# Editing a helical minibinder against ribonuclease M5

The starting design is a 64-residue minibinder that lays two helices against ribonuclease M5 from Veillonella.

Target sequence: MLKEVIVVEGKSDIQRIHQAIDADCIATEGFTLRKGVIEQIRVAYEKRGIIILTDPDTAGERIRRVLTKKFPNAQHAFVPRDEAYANDDIGIEQASPESIIKALSVLHTESLVSSEEFTMADLVRHGLSGFPNSADKRAAVGAALGIGYGNGKQFLYRLNHYGISRDEYEQAVSRC

Starting design: SKEARIRRLEGNLRWIYAILLFQGRKYREYKDVDEKEAAKAKKNLALLLRLYAEEREALRRAKQ

Co-folded model of the target and the binder:
Amino acid sequence: MLKEVIVVEGKSDIQRIHQAIDADCIATEGFTLRKGVIEQIRVAYEKRGIIILTDPDTAGERIRRVLTKKFPNAQHAFVPRDEAYANDDIGIEQASPESIIKALSVLHTESLVSSEEFTMADLVRHGLSGFPNSADKRAAVGAALGIGYGNGKQFLYRLNHYGISRDEYEQAVSRC
Amino acid sequence: SKEARIRRLEGNLRWIYAILLFQGRKYREYKDVDEKEAAKAKKNLALLLRLYAEEREALRRAKQ
Repeated sequence: MLKEVIVVEGKSDIQRIHQAIDADCIATEGFTLRKGVIEQIRVAYEKRGIIILTDPDTAGERIRRVLTKKFPNAQHAFVPRDEAYANDDIGIEQASPESIIKALSVLHTESLVSSEEFTMADLVRHGLSGFPNSADKRAAVGAALGIGYGNGKQFLYRLNHYGISRDEYEQAVSRC
Repeated sequence: SKEARIRRLEGNLRWIYAILLFQGRKYREYKDVDEKEAAKAKKNLALLLRLYAEEREALRRAKQ
């Protein structure tokens, strides 16, 4: 039914997604993006479009960045880290169908050109950088905007490259 | 840009609608068969209806 193909890290992630939506999925099956997997993803990207939904951890973000360089018009979905954590493990396979639904309801495409709307001063002013609880606040605001978690630099990058308006940012900050 | 934001919001509405249809089918399938699965689908439908309304309003404002 849906045009786009969801790219995830493993088969368990696919099983969890299928509790929320019957979308086609491709699993990368690890950090080494083998040529065969890349070509499978490329065919899907060219014919249908892709949505990247990787684990909210360092490895998942590395995979996301590699795929984004190869497929710049990919869409992005993010599950918040605290919604993908269980049994001392982090991954989409730990997320509830509700968390997956919310992630797939707020998709972003990365722009190659910064909007230059946001600065580090904005983050400091709103407590998102430079304070003991800034990481927690970035996590909350990121979840509200559907851009996931990142350190201050990564968070600012996403604000400027995912088409977030000043109004959307301020609304998200005010709710958190 | 305004146009890019509008395209994003329209895309989000398409996805929310598709998920609504899927969860609606699950609810109808399990309503009289599996109370737990029907309750999960019903909870998801309520969430999706709220998300849809919010995104429709955001799109309306973006087009002004």

All structures and binding outcomes described here come from computation, and none has been measured.

Helix 1 supplies most of the interface. Its early residues meet the target's Ser105 to His108 and the loop around Gly163, its middle lies against hydrophobic residues including Leu2 and Leu104, and its far end reaches Gln19 to Asp22. Helix 2 rests on the target helix that carries Glu98, Ile101 and Lys102. Each variant is made from, and compared with, the best design so far, called the incumbent.

## 1. Arg8→Val

The binder's Arg8, in helix 1, lies against the target's His108, hydrogen-bonds to the Gly163 backbone and forms a salt bridge with Glu168. With Arg8→Val, predicted binding weakens sharply, and the binder can no longer be placed reliably. A short, uncharged valine probably cannot replace either polar interaction. Arg8 stays.

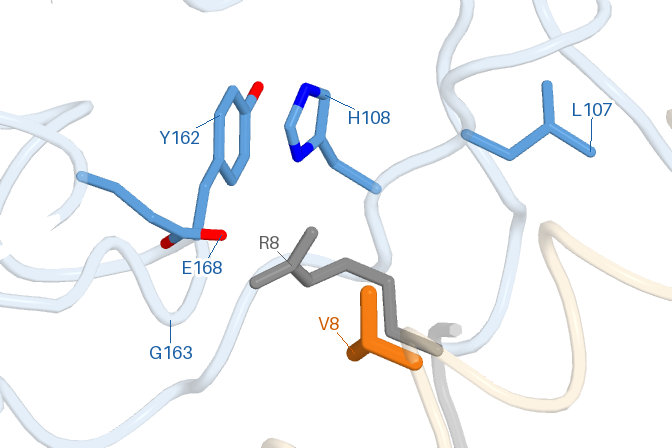
Arg8→Val, with the old side chain in gray, the new one in orange and target residues, including His108, Gly163 and Glu168, in blue. Throughout, dashed lines are the polar contacts of just the one model drawn; only those that persist from model to model count as bonds in the text.

## 2. Arg5→Gly

Arg5, near the start of helix 1, touches the target's Ser165. This variant's predicted affinity is lower than the incumbent's. Glycine makes no lasting contact, and the binder's Arg8 loses its hydrogen bond to the target's Gly163. Besides removing a contact, glycine may loosen this end of the helix. Arg5 stays.

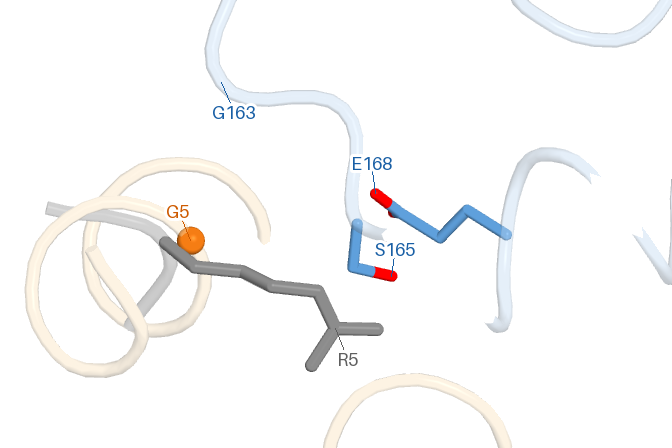
Arg5→Gly beside the target's Gly163, Ser165 and Glu168.

## 3. Leu48→Met

Leu48, in helix 2, rests against the target's Ile101. By the model's reckoning, the Leu48→Met variant is a much weaker binder than the incumbent. No dependable arrangement of the complex emerges, so contacts cannot explain the loss. The longer methionine may be hard to accommodate here. The edit is dropped.

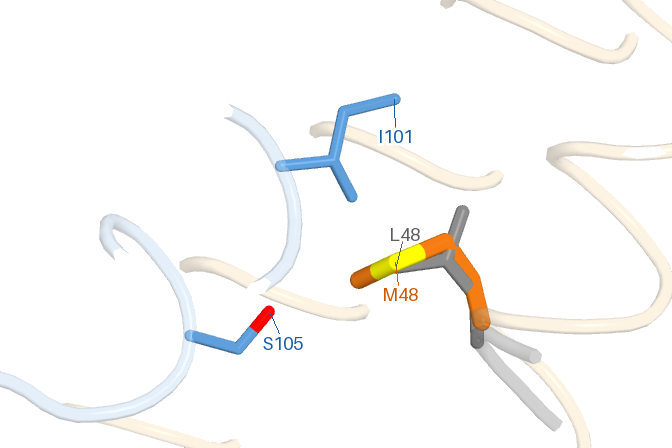
Leu48→Met beside the target's Ile101 and Ser105.

## 4. Asn44→Arg

Asn44, in helix 2, also touches the target's Ile101. For Asn44→Arg, the direction of predicted binding is steeply upward.

Arginine keeps the Ile101 contact, extends along the target's Pro97 and Glu98, and forms a salt bridge with Glu98. The binder's Lys43 gives up its own bridge to Glu98, and Lys26 loses its hydrogen bond to the target's Gln19 backbone. A long side chain offering both packing and a complementary charge seems to outweigh these losses. This variant becomes the incumbent.

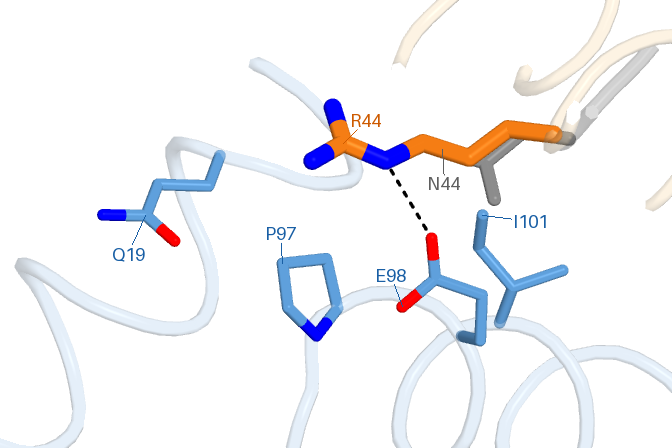
Asn44→Arg with the target's Gln19, Pro97, Glu98 and Ile101.

## 5. Phe22→Lys

Phe22, in helix 1, covers the target's Ala20, Ile21 and Asp22. With Phe22→Lys, modelled binding weakens greatly, and the binder's position becomes uncertain. Although lysine could in principle pair with Asp22, the site appears to prefer the size and shape of a phenyl ring. Phe22 stays.

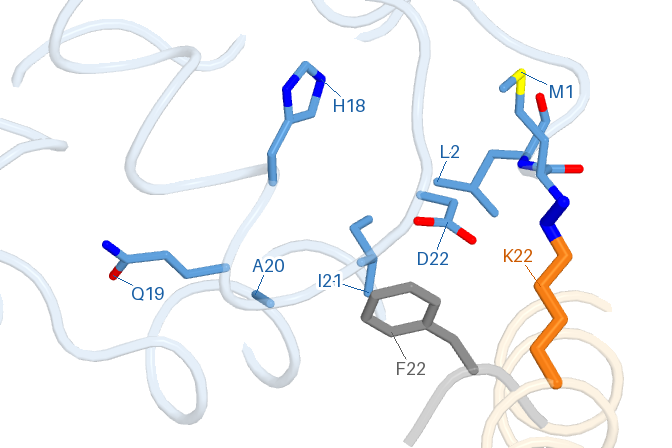
Phe22→Lys with the target's Met1, Leu2 and His18 to Asp22.

## 6. Ala41→Val

Ala41, in helix 2, has no consistent contact with the target. The variant's computed affinity is higher than the incumbent's. Valine makes no such contact either, so the interface does not explain the gain, though better packing within the binder is one possibility. Val41 is carried forward with Arg44.

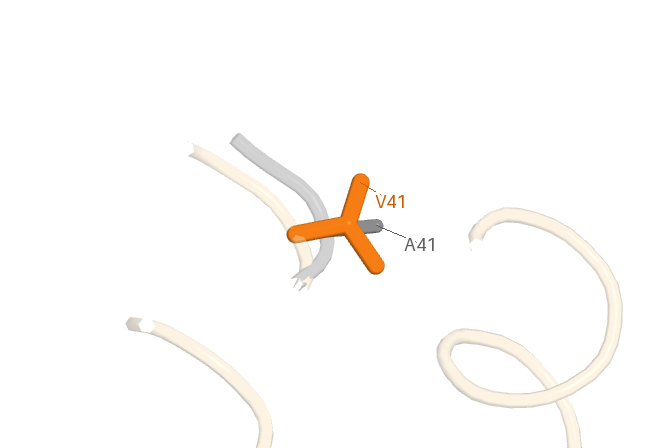
Ala41→Val, with no target residue near enough to be drawn.

## 7. Ala38→Ser

Ala38 is another helix 2 residue that sits clear of the target. By the model's reckoning, the Ala38→Ser variant binds about as well as the incumbent. Serine also stays off the interface, where a small added hydroxyl presumably matters little. The edit is not kept.

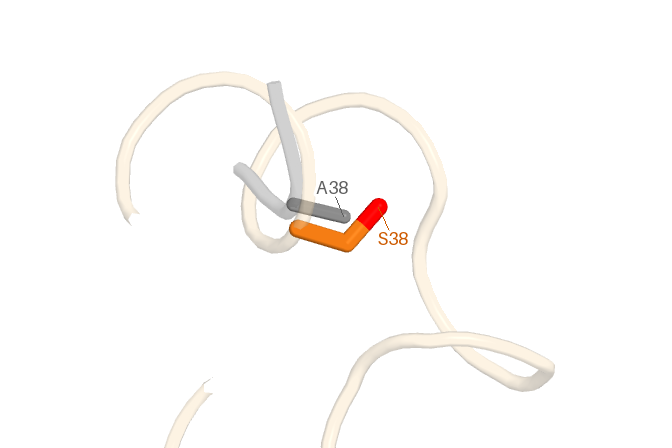
Ala38→Ser, with no target residue within drawing range.

## 8. Lys40→Ala

Lys40, in helix 2, only grazes the target's Glu98. For Lys40→Ala, predicted binding shows no real movement either way. Alanine has the same marginal contact, which suggests that the lysine's charge contributes little from this position. The incumbent keeps Lys40.

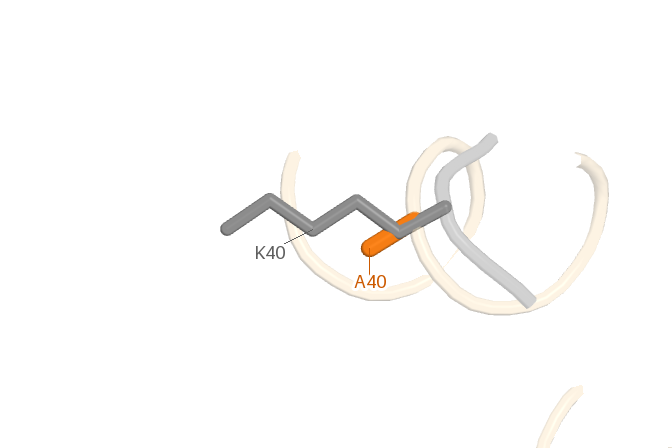
Lys40→Ala, with no target residue close enough to appear.

## 9. Trp15→Ala + Asp32→Gly

In the incumbent, Trp15 of helix 1 lies among the target's Leu2, Ile6, Ile21, Ala23, Ile51, Leu104 and Leu107. Asp32, in the binder's loop, has no regular target partner. With both edits, predicted binding improves.

Ala15 just brushes Leu2, Leu104 and Leu107, Gly32 stays off the interface, and the binder's Ile19 gains contact with the target's Leu104. Removing the bulky indole may let helix 1 settle better, or glycine may ease the loop. Neither edit is tested alone, so neither can take the credit. Both are carried forward.

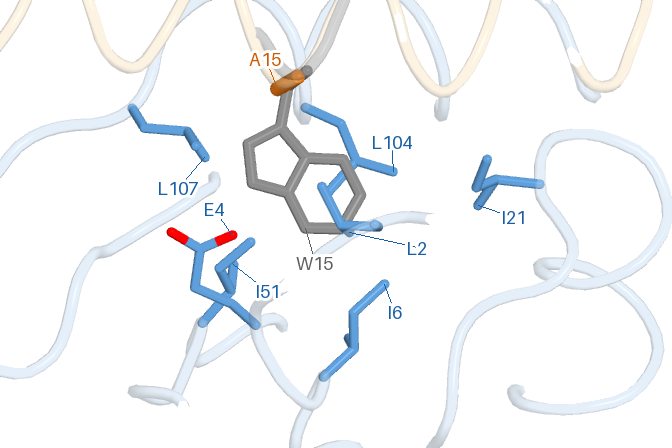
Trp15→Ala among target residues including Leu2, Ile21, Leu104 and Leu107.

## 10. Asn12→Ser + Arg44→Glu

Asn12, in helix 1, hydrogen-bonds to the target's backbone at Ser105 and Leu107 and lies against Ser105 and Val106. Arg44 spans the target's Pro97, Glu98 and Ile101. The variant's expected affinity is far lower than the incumbent's.

Ser12 keeps the hydrogen bonds but not the packing, and Glu44 retains only Ile101. The binder's Ile19, Gln23 and Leu47 lose their links to Leu104, Gln19 and Glu98, respectively. New salt bridges from the binder's Arg5 to Glu168 and Arg14 to Glu4 do not compensate. Placing a negative charge near Glu98 is a likely cause, though the serine may share the blame. Both edits are dropped.

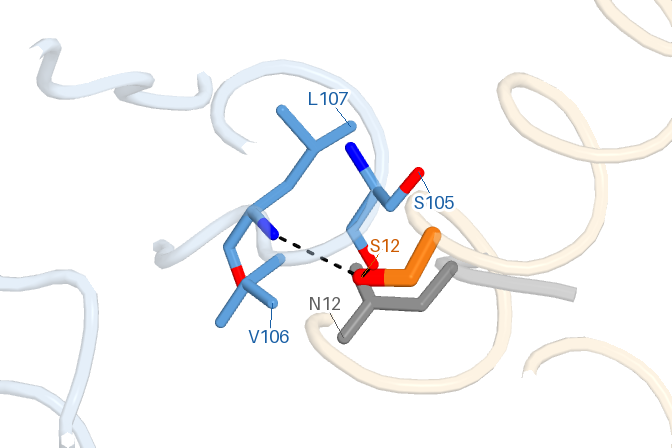
Asn12→Ser beside the target's Ser105, Val106 and Leu107.

## 11. Arg44→His + Leu47→Tyr

In helix 2, Arg44 supplies the salt bridge to the target's Glu98, while Leu47 lies against Glu98 and Lys102. By the model's reckoning, this variant is a far weaker binder than the incumbent.

His44 touches only Ile101 and Tyr47 meets Ile101 and Lys102, so neither engages Glu98. The binder's Asn12 loses its hold on Ser105 and Gln23 its bond to Gln19, although Arg5 gains a bridge to Glu168. A shorter, mostly neutral histidine and a bulkier tyrosine could each be responsible. Neither is kept.

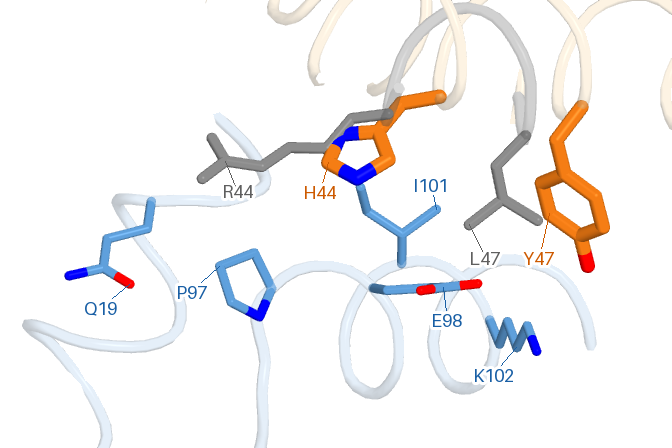
Arg44→His + Leu47→Tyr with target residues including Pro97, Glu98, Ile101 and Lys102.

## 12. Leu47→His + Leu51→Val

Leu47 meets the target's Glu98 and Lys102, and Leu51, a turn further along helix 2, lightly contacts Ile101, Lys102 and Ser105. For this pair, the direction of computed binding is steeply downward.

Neither new residue holds a target contact, and the binder's Asn12 loses its hydrogen bond to Ser105. The binder's Arg14, Phe22 and Gln23 pick up contacts with Glu4, Gln19 and Ile101, respectively, but these apparently cannot replace the packing of helix 2. The two edits' effects cannot be separated, and both are dropped.

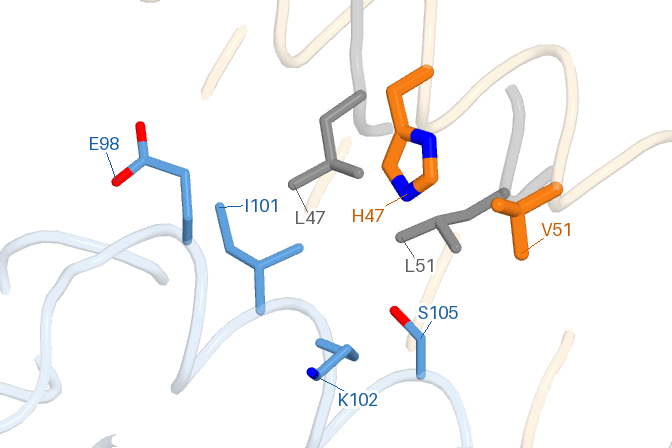
Leu47→His + Leu51→Val with the target's Glu98, Ile101, Lys102 and Ser105.

## 13. Leu47→Ala

Here Leu47, which leans on the target's Glu98 and Lys102, is edited alone. With Leu47→Ala, predicted binding weakens severely.

Alanine does not reach the target, and the binder's Asn12 again loses its bond to Ser105, while Arg5 gains a bridge to Glu168 and Gln23 a contact with Ile101. Leucine probably fits against the hydrocarbon portions of Glu98 and Lys102 and helps set the angle of the whole binder. Its removal could also contribute to the previous two results. Leu47 stays.

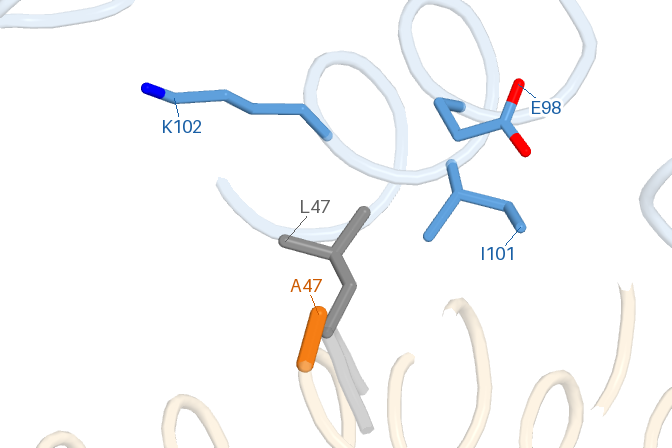
Leu47→Ala beside the target's Glu98, Ile101 and Lys102.

## 14. Leu48→Ala

Leu48, in helix 2, still touches the target's Ile101. The Leu48→Ala variant's predicted affinity is about the same as the incumbent's.

Alanine gives up that contact, and the binder's Arg8 and Ile19 part from Leu107 and Leu104. In exchange, its Ala18 reaches the target's Ile21, and its Phe22 reaches His18 and Gln19. Taken with the methionine result, this suggests that position 48 tolerates a smaller side chain better than a longer one. The incumbent keeps Leu48.

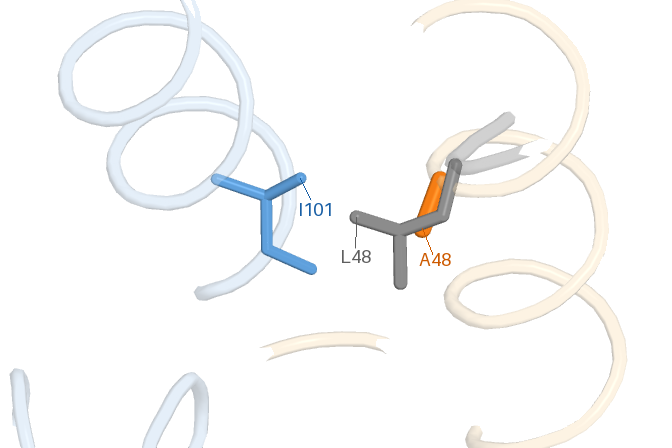
Leu48→Ala beside the target's Ile101.

## 15. Gln23→Arg

Gln23, in helix 1, hydrogen-bonds to the target's backbone at Gln19 and Ala20. By the model's reckoning, the Gln23→Arg variant binds much more weakly than the incumbent, and no trustworthy placement is found. Arginine can donate hydrogen bonds too, but its length and charged tip probably do not match the geometry that suits the amide. Gln23 stays.

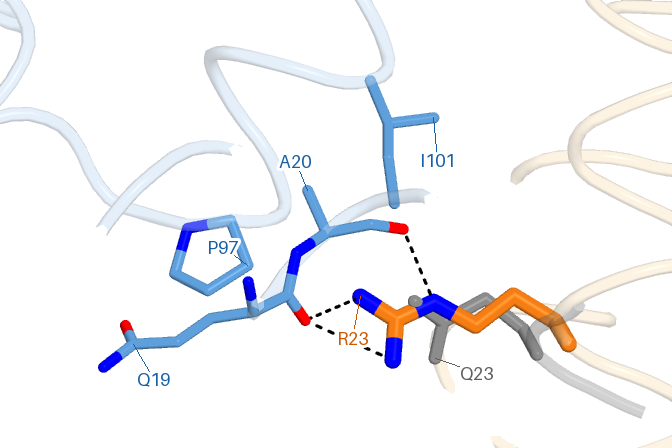
Gln23→Arg with the target's Gln19, Ala20, Pro97 and Ile101.

## 16. Phe22→Trp

The ring of Phe22 lies across the target's Ala20, Ile21 and Asp22. For Phe22→Trp, predicted binding moves strongly downward. Tryptophan touches the same residues, but the binder's Arg25 loses its salt bridge with Asp22. The larger ring may disturb that neighboring pair, so aromatic character alone seems insufficient. The edit is dropped.

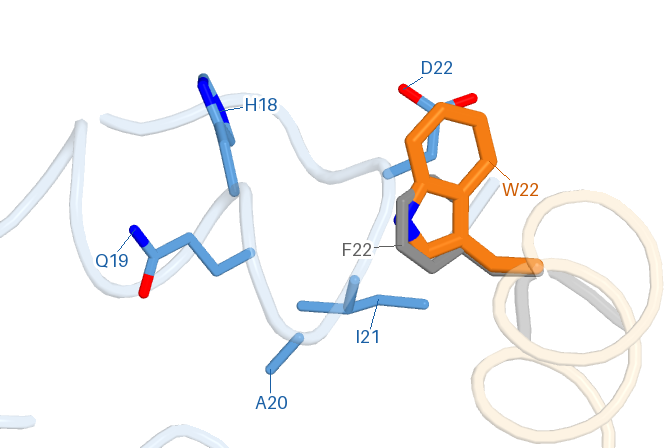
Phe22→Trp beside the target's His18 to Asp22.

## 17. Gln23→Ile

This edit replaces the amide that bonds to the target's Gln19 and Ala20 backbone with a branched hydrocarbon. With Gln23→Ile, modelled binding weakens greatly.

Isoleucine merely skims Ala20. Along helix 1, Arg8 and Ile19 lose contact with the target's Leu107 and Leu104, and Asn12 loses its bond to Ser105. Together with the arginine result, this suggests that glutamine's well-placed hydrogen bonds help align the whole helix. Gln23 stays.

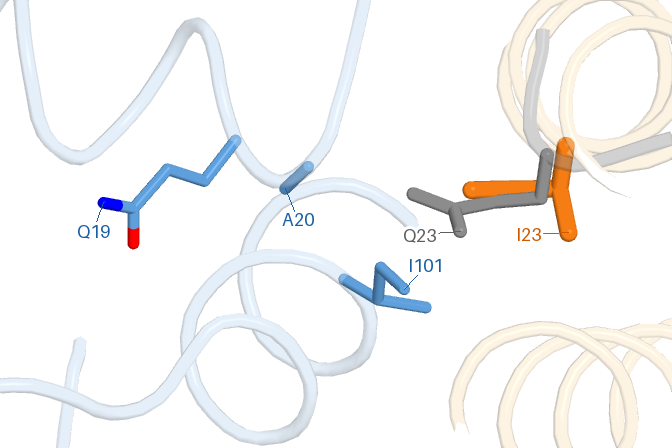
Gln23→Ile with the target's Gln19, Ala20 and Ile101.

## The final design and what the target wants

The best design is variant 9, which carries Trp15→Ala + Asp32→Gly + Ala41→Val + Asn44→Arg. It is predicted to bind far better than the starting design, and its interface is modelled with confidence.

Final design: SKEARIRRLEGNLRAIYAILLFQGRKYREYKGVDEKEAAKVKKRLALLLRLYAEEREALRRAKQ

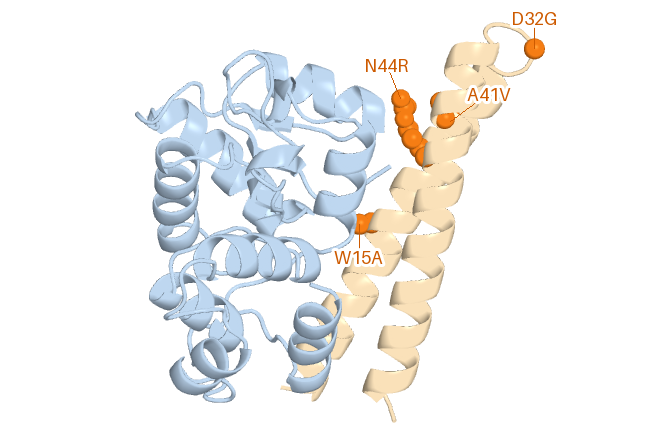
The whole final complex, with the target in pale blue, the binder in pale orange and the side chains that differ from the start as orange spheres.

On helix 1, the predictions favor polar anchors on either side of a hydrophobic middle. These are arginine at position 8, for the target's Gly163 and Glu168, and glutamine at 23, for the Gln19 and Ala20 backbone. Position 22 prefers phenylalanine, and position 5 prefers arginine to glycine. The binder's Asn12, Ile16, Ala18, Ile19 and Arg25 also line the interface, though none is tested alone. Position 15 needs no large aromatic, at least alongside Gly32.

On helix 2, the predictions favor a long, positive side chain at 44 to meet the target's Glu98, and leucine at 47 against Glu98 and Lys102. Valine at 41 helps without a direct contact, while the edits tried at 38 and 40 make little difference.

They disfavor valine at 8, lysine or tryptophan at 22, arginine or isoleucine at 23, alanine at 47 and methionine at 48, as well as the paired edits that remove Arg44 or Leu47. In these models, contacts gained elsewhere do not make up for losing either of those two residues.